A nanobody against an Arm DNA-binding domain

The surface this nanobody covers is a helical face bearing both acidic and basic side chains, bordered by a hydrophobic loop and a short strand. It belongs to the Arm DNA-binding domain-containing protein of Paracoccus sp. SCSIO 75233. All structures and binding outcomes here are computed predictions, and none comes from an assay.

Target sequence: MSRQAKPLTARQVRTNPPGRYTDGNGLYLIVDDSGARRWVARVQVRGMVTASGTPKRMEIGLGNTQMLFLDEARAEALKLKKLARAGVNPLQEEIRDI

Starting nanobody: QVQLQESGGGLVQAGGSLRLSCAASGTISRIYAMGWYRQAPGKEREFVATIYRDGSTYYADSVKGRFTISRDNAKNTVYLQMNSLKPEDTAVYYCAVLYRRRYVQKYWGQGTQVTVSS

Computed backbone of the complex, before any changes:
Amino acid sequence: MSRQAKPLTARQVRTNPPGRYTDGNGLYLIVDDSGARRWVARVQVRGMVTASGTPKRMEIGLGNTQMLFLDEARAEALKLKKLARAGVNPLQEEIRDI
Amino acid sequence: QVQLQESGGGLVQAGGSLRLSCAASGTISRIYAMGWYRQAPGKEREFVATIYRDGSTYYADSVKGRFTISRDNAKNTVYLQMNSLKPEDTAVYYCAVLYRRRYVQKYWGQGTQVTVSS
Repeated sequence: MSRQAKPLTARQVRTNPPGRYTDGNGLYLIVDDSGARRWVARVQVRGMVTASGTPKRMEIGLGNTQMLFLDEARAEALKLKKLARAGVNPLQEEIRDI
Repeated sequence: QVQLQESGGGLVQAGGSLRLSCAASGTISRIYAMGWYRQAPGKEREFVATIYRDGSTYYADSVKGRFTISRDNAKNTVYLQMNSLKPEDTAVYYCAVLYRRRYVQKYWGQGTQVTVSS
């Protein structure tokens, strides 16, 4: 039985070695070999499918960890998830509140 | 381009309250969010609270229920109401404005000292 990975801590965001780390809810920390650290959100847009008809998942860069702290990255990921649940393709719309 | 003016810091007894203000001027038409952050001596800067253009707010767990972020759009000013202050809230508090293009771009204020005595 698979389990949801533990959420990241602020220390892990600063210190984790190169790799890809899930925070849950589609948020990932990417640490590359140069030490650059960035956030990616993976979302599934309601109603969007691949050519083969399976649900389409998208990965959206949110910015580096110097610009977005962990709680801010979580907020950005939640905003994207809300858009995706409403069937809005985040790449087709500016990610801003009106 | 954007200029931030923080105010409202000072010395306060534990259990007391302070209200921080941060006025933004200059390139303000594209502000995506405004937020508060803090840095205690010997520690990394940490997130406190952010308010987005749509009015949504997010808080660090350590301040939920005690701190409230709010905004006056007419003045392009963000506020941080800090209640039930504790000595561990002692830090330099920084305001930031967030712009969103491809990625978030953040511009920092100069900071205002908050000291909570026991």

In the starting model, the binder's framework residues Y37 and F47 lie against target F69 and E72. Its second binding loop, CDR2, covers target A75 and K79 on the helix, while CDR3 reaches the target's strand at G61 to G63 and its loop at M67 and L68. Every swap is in the binder, and each variant is built on and compared with the running best, initially the starting design.

1. Predicted affinity following Y58->R turns out much lower. The CDR2 tyrosine rests against target A75 and K79, whereas the arginine variant has no reliable pose. Replacing an aromatic surface with a positive charge near that lysine may be unfavorable. The starting design remains the running best.

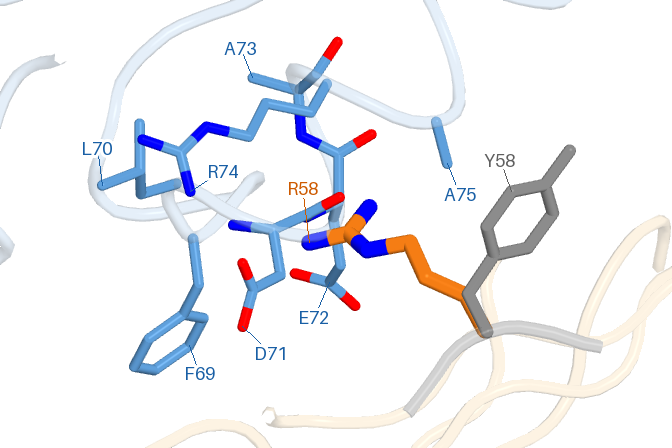
Y58->R laid onto the earlier pose near target D71, R74 and A75, with the old side chain gray, the new one orange and target residues blue. Only one of the repeated predictions is pictured each time, with dashes for its possible hydrogen bonds; the text goes by what most predictions agree on, which may be fewer bonds.

2. The bottom line on V104->P is improved predicted binding. In CDR3, valine touches target L68, and proline lies against the neighboring M67 instead. Proline keeps a nonpolar surface against this hydrophobic loop and restricts the binder's backbone, which may steady CDR3. This variant becomes the running best.

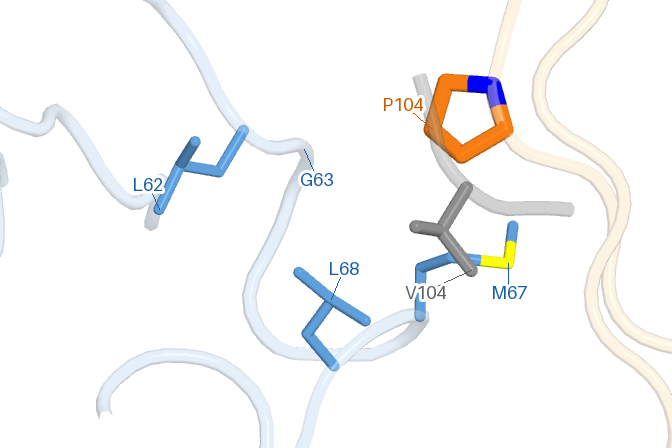
V104->P beside target L62, G63, M67 and L68.

3. Modelling suggests that R30->A + Y52->G + D54->N + Y99->F greatly hinders recognition of the target. Beforehand, binder R30 touches target I98, Y52 covers target A75 and K79, and D54 forms a salt bridge with that lysine; Y99 has no lasting contact. The variant cannot be placed confidently. Losing both a ring and a charge around target K79 is a plausible cause, but no single swap can be blamed. None is kept.

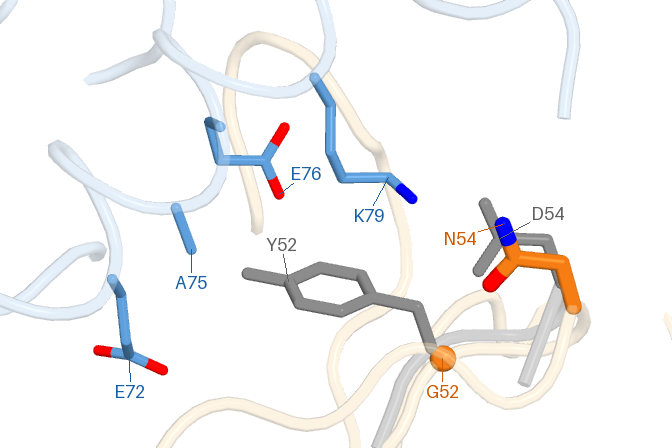
Y52->G + D54->N laid onto the earlier pose near target A75, E76 and K79.

4. The Y52->W swap seems to hurt predicted binding badly. Tryptophan keeps the contacts with target A75 and K79 and adds E76. Elsewhere, binder Y32 gains contact with target K79, while binder Y37 loses its packing against target F69. The larger ring may shift how this particular design sits, though the contacts hardly explain so large a loss. The swap is set aside.

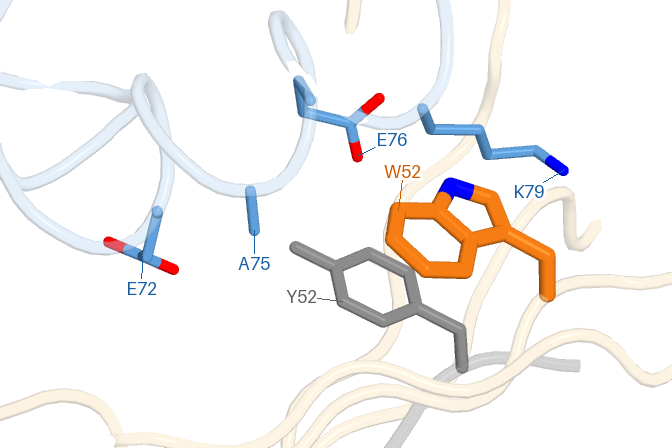
Y52->W beside target E72, A75, E76 and K79.

5. Computed affinity after Y58->S comes out far lower. In the running best, the tyrosine lies against target A75, whereas serine only grazes target D71. With the surrounding binder residues as they are, the small side chain probably leaves the helix less well covered. The running best is unchanged.

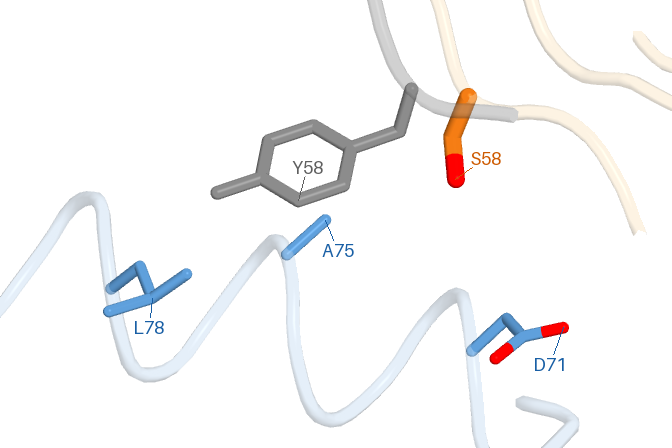
Y58->S beside target D71, A75 and L78.

6. For R53->K, the verdict is poorer predicted binding. Neither residue holds a steady target contact at this CDR2 position, and the positive charge is conserved. Binder R101 and R102 even gain contacts with target E94, so the contacts do not account for the decline. The variant is dropped.

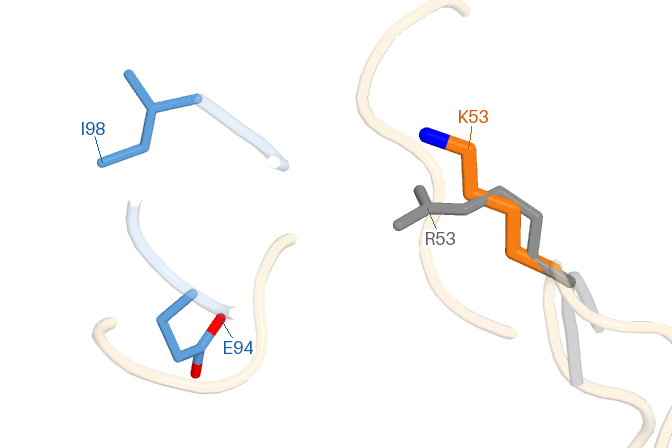
R53->K with target E94 and I98.

7. The model indicates that Y52->N + S56->V + Y99->F + R100->F severely impairs recognition. The swaps remove the binder's Y52 ring from target A75 and K79, along with the S56 hydroxyl that bonds to that lysine. They also remove binder R100, which pairs with target E76 and hydrogen-bonds to the backbone of target L62. Binder Y99 has no steady partner to lose. No dependable pose emerges, and the effects of these losses cannot be separated. The set is discarded.

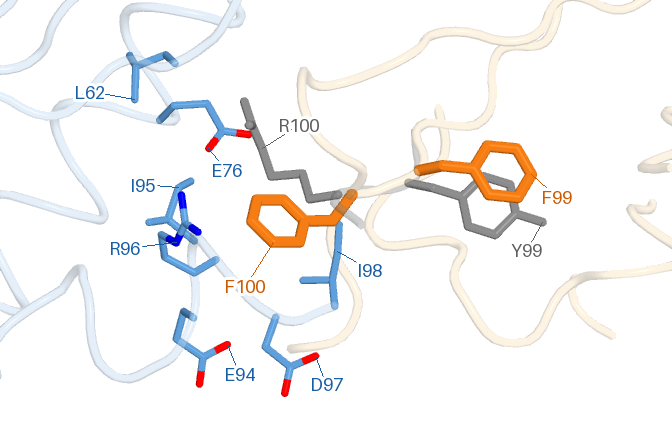
R100->F + Y99->F laid onto the earlier pose near target L62, E76 and E94 to I98.

8. The Y52->R change appears to do great harm to modelled binding. Tyrosine offers a flat surface to target A75 and K79, and with arginine the complex has no convincing arrangement. A positive charge could repel the lysine, and a flexible chain may substitute poorly for the ring. The running best stands.

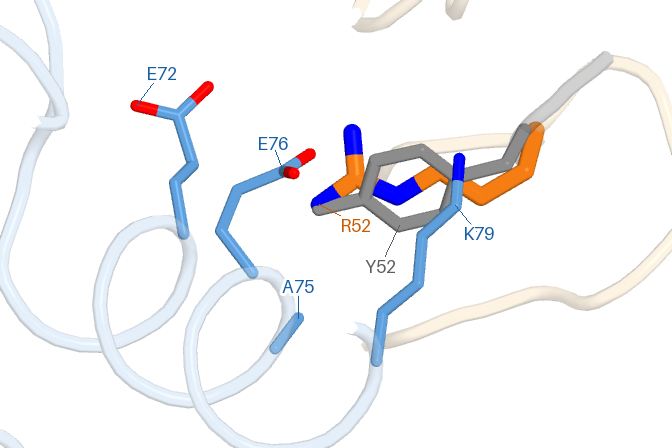
Y52->R with target E72, A75, E76 and K79.

9. Expected affinity following D54->Y is much lower. The aspartate forms a salt bridge with target K79, which a bulky, neutral tyrosine cannot reproduce, and the variant's placement is uncertain. This single swap suggests that the charge pair matters, although crowding could also contribute. Aspartate stays.

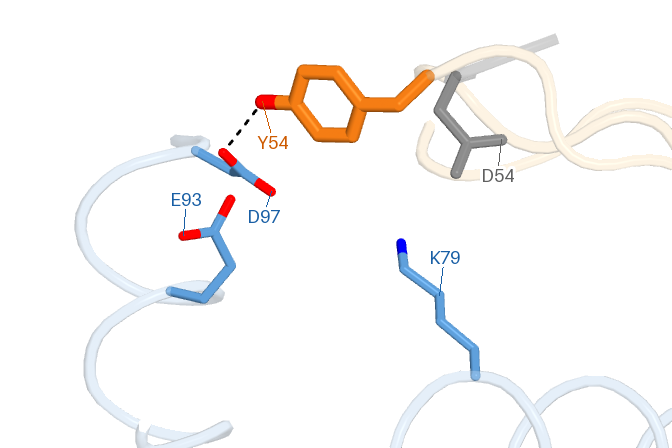
D54->Y with target K79, E93 and D97.

10. The net result of S29->Y + Y52->W + R53->K + Y58->S is improved predicted binding. Binder W52 retains the tyrosine's contacts with target A75 and K79, reaches E72 and hydrogen-bonds to E76. Binder S58 gives up target A75 and just brushes D71, while positions 29 and 53 have no steady contact before or after. Target E72 gains packing and a hydrogen bond from binder T50 but loses its salt bridge to binder K106. Three of these swaps are unfavorable alone, so their effects depend on context. Perhaps the small serine lets the tryptophan settle differently, but no variant isolates that pair. All four enter the running best.

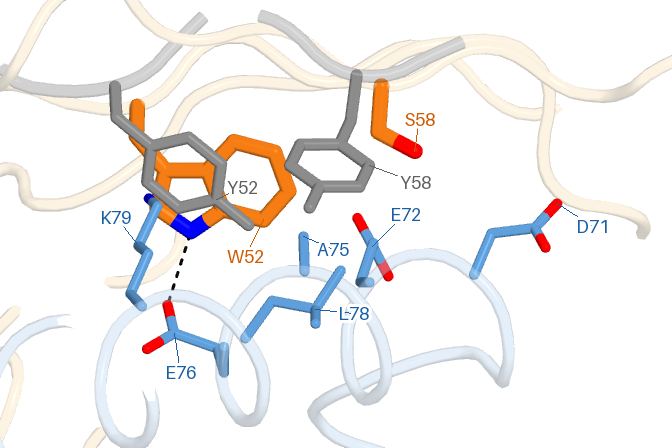
Y52->W + Y58->S beside target D71, E72, A75, E76 and K79.

11. Modelling suggests that S56->E + S58->D + R102->I + K106->R strongly hinders recognition. In the running best, binder S56 hydrogen-bonds to target K79 and binder K106 to the backbone of target M67, while S58 and R102 only skim target D71 and E94, respectively. The variant yields no trustworthy pose. An acid near target D71 may be repelled, but any of the four swaps could be responsible. None is carried forward.

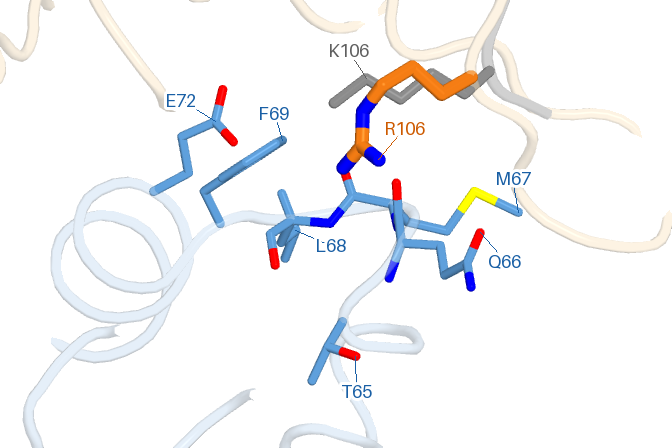
K106->R laid onto the earlier pose near target M67, F69 and E72.

12. The Y99->L swap seems to do next to nothing to predicted binding. Neither side chain makes a lasting contact with the target, which fits a CDR3 position outside the interface. The running best keeps its tyrosine.

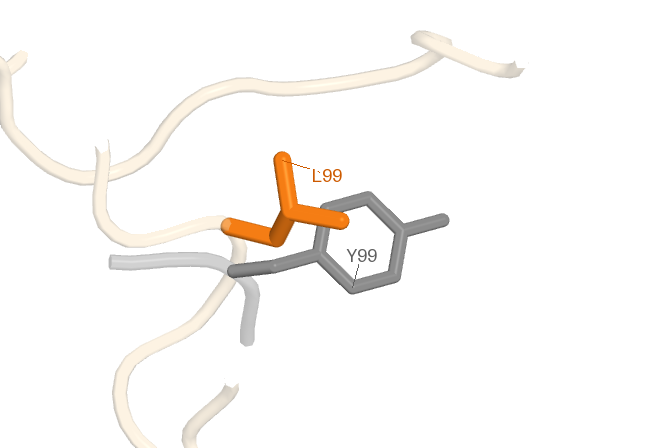
Y99->L, with no target residue close enough to be drawn.

13. Predicted affinity after R100->S turns out lower. In the current running best, the arginine no longer has a steady target contact, and serine has none either. Binder K106 regains its salt bridge with target E72, so the contacts leave the loss unexplained. Longer-range attraction between arginine and the target's acidic residues is one possibility. Arginine is retained.

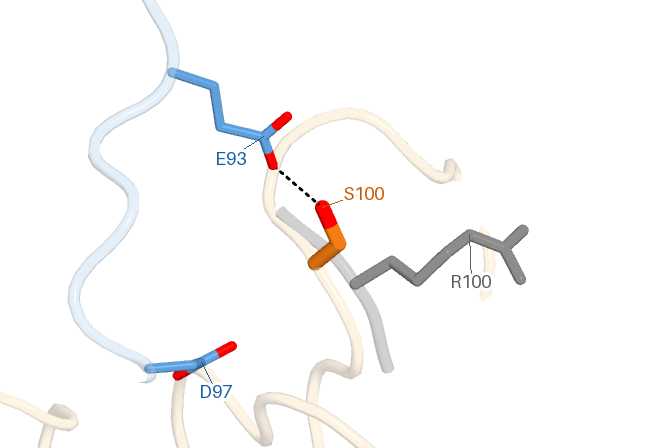
R100->S with target E93 and D97.

14. The bottom line on R30->K is that computed binding is essentially unaffected. The CDR1 arginine leans on target I98, while lysine makes only glancing contact with target D97. This contact at the end of the target chain apparently counts for little. The swap is not adopted.

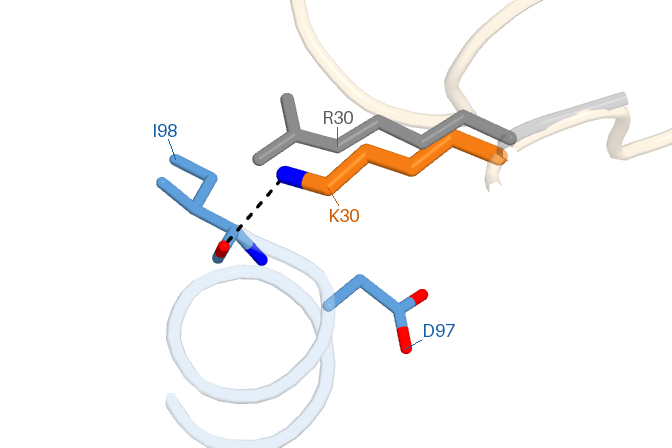
R30->K beside target D97 and I98.

15. The model suggests that L98->S enhances recognition of the target. Leucine touches target M67, whereas serine has no steady partner, and binder K106 also stops packing against that methionine. In exchange, binder R101 meets target L80, and binder R102 lies against target I60 and hydrogen-bonds to the backbone of G61. A smaller residue at the base of CDR3 may let the loop settle along the target's strand. This variant becomes the running best.

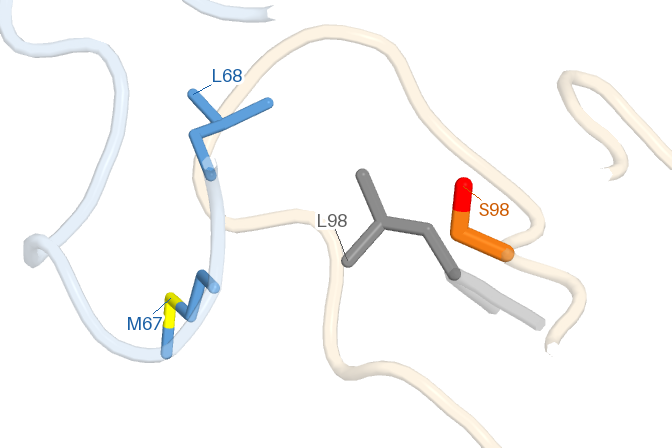
L98->S beside target M67 and L68.

16. The S58->K change appears to hurt predicted binding severely. Serine scarcely reaches target D71, and although lysine might seem a natural partner for that acid, the variant has no reliable pose. Together with the earlier arginine result, this suggests that long, positive side chains suit the position poorly. Serine stays.

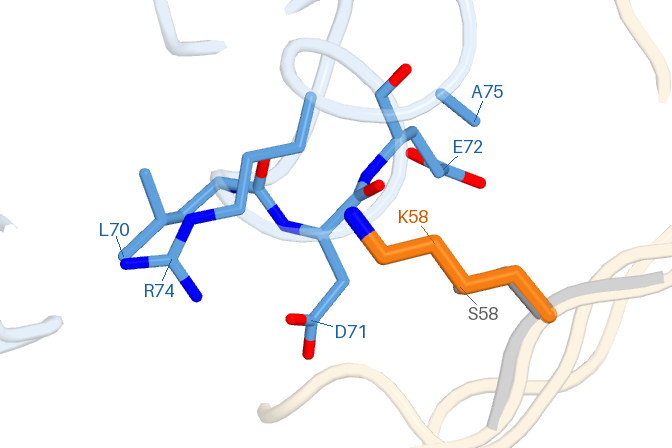
S58->K laid onto the earlier pose near target D71, R74 and A75.

17. Modelled affinity following K106->S is far lower. In the running best, this lysine hydrogen-bonds to the backbone of target M67, rests against F69 and once more forms a salt bridge with E72. Serine is uncharged and probably too short to span these partners, and the variant cannot be positioned with confidence. Lysine is kept.

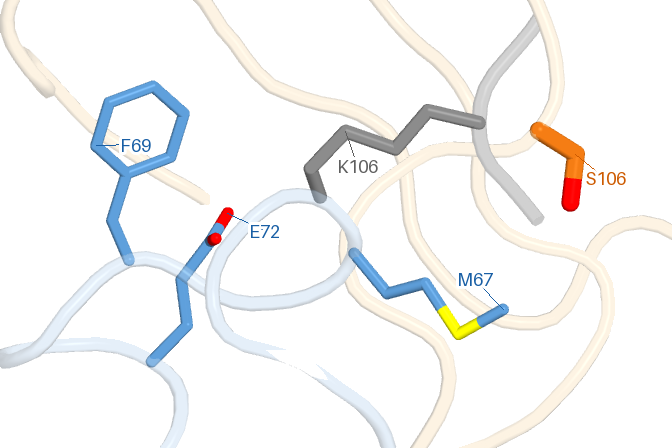
K106->S laid onto the earlier pose near target M67, F69 and E72.

18. For R102->G, the upshot is poorer predicted binding. Arginine lies against target I60, L91 and E94, pairs with the charge of E94 and bonds to the backbone of G61. Glycine only brushes target G61 to G63, and neighboring binder Y103 loses its packing on target G61 and L62 and its backbone hydrogen bond with L62. Gains elsewhere, including a salt bridge from binder E44 to target R14, apparently do not offset the looser hold on the strand. Arginine stays.

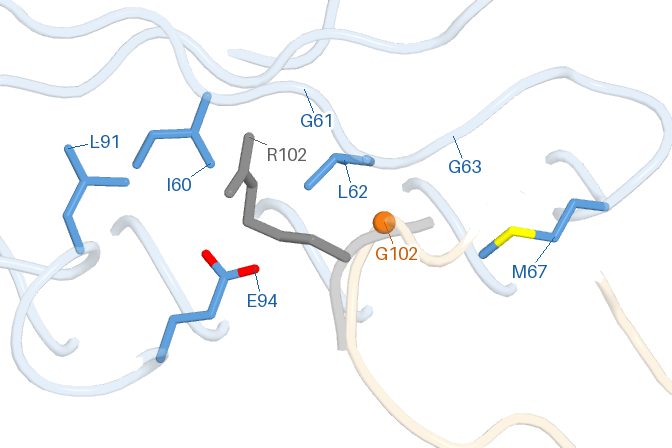
R102->G beside target I60, G61, L62, L91 and E94.

The best design overall is variant 15, which carries S29->Y + Y52->W + R53->K + Y58->S + L98->S + V104->P. It is predicted to bind far better than the starting nanobody, and its interface is modelled with confidence.

Final nanobody: QVQLQESGGGLVQAGGSLRLSCAASGTIYRIYAMGWYRQAPGKEREFVATIWKDGSTSYADSVKGRFTISRDNAKNTVYLQMNSLKPEDTAVYYCAVSYRRRYPQKYWGQGTQVTVSS

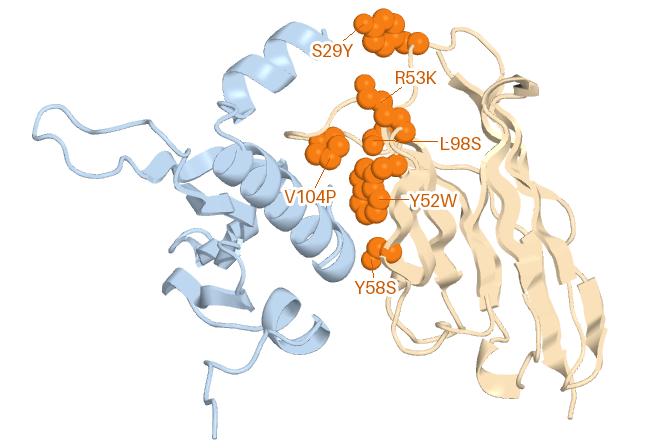
The whole final complex, with the target pale blue, the binder pale orange and side chains that differ from the start shown as orange spheres.

On the target's helix, the predictions favor an aromatic ring flanked by polar partners. Binder position 52 supplies the ring over target A75 and K79, while an acid at 54 and a hydroxyl at 56 engage that lysine. Tryptophan at 52 and serine at 58 are favored only in their combination with Y29 and K53; tested singly, each loses to tyrosine. Target E72 takes hydrogen bonds from binder Y37 and T50, and target E76 is met by binder Y32, W52 and R101.

Along the target's loop and strand, the favored design places framework aromatics Y37 and F47 against target F69, a proline at 104 against target M67 and L68, and a lysine at 106 linking loop and helix. Binder R102 and Y103 hold the strand's backbone, apparently helped by a small residue at 98. Arginine is also preferred to serine at 100, where it pairs with target E94 in the final model.

The predictions argue against arginine at binder position 52, long positive side chains at 58, tyrosine in place of the acid at 54, and cutting back the basic side chains at 100, 102 or 106. Positions 30 and 99 tolerate the single swaps tried there.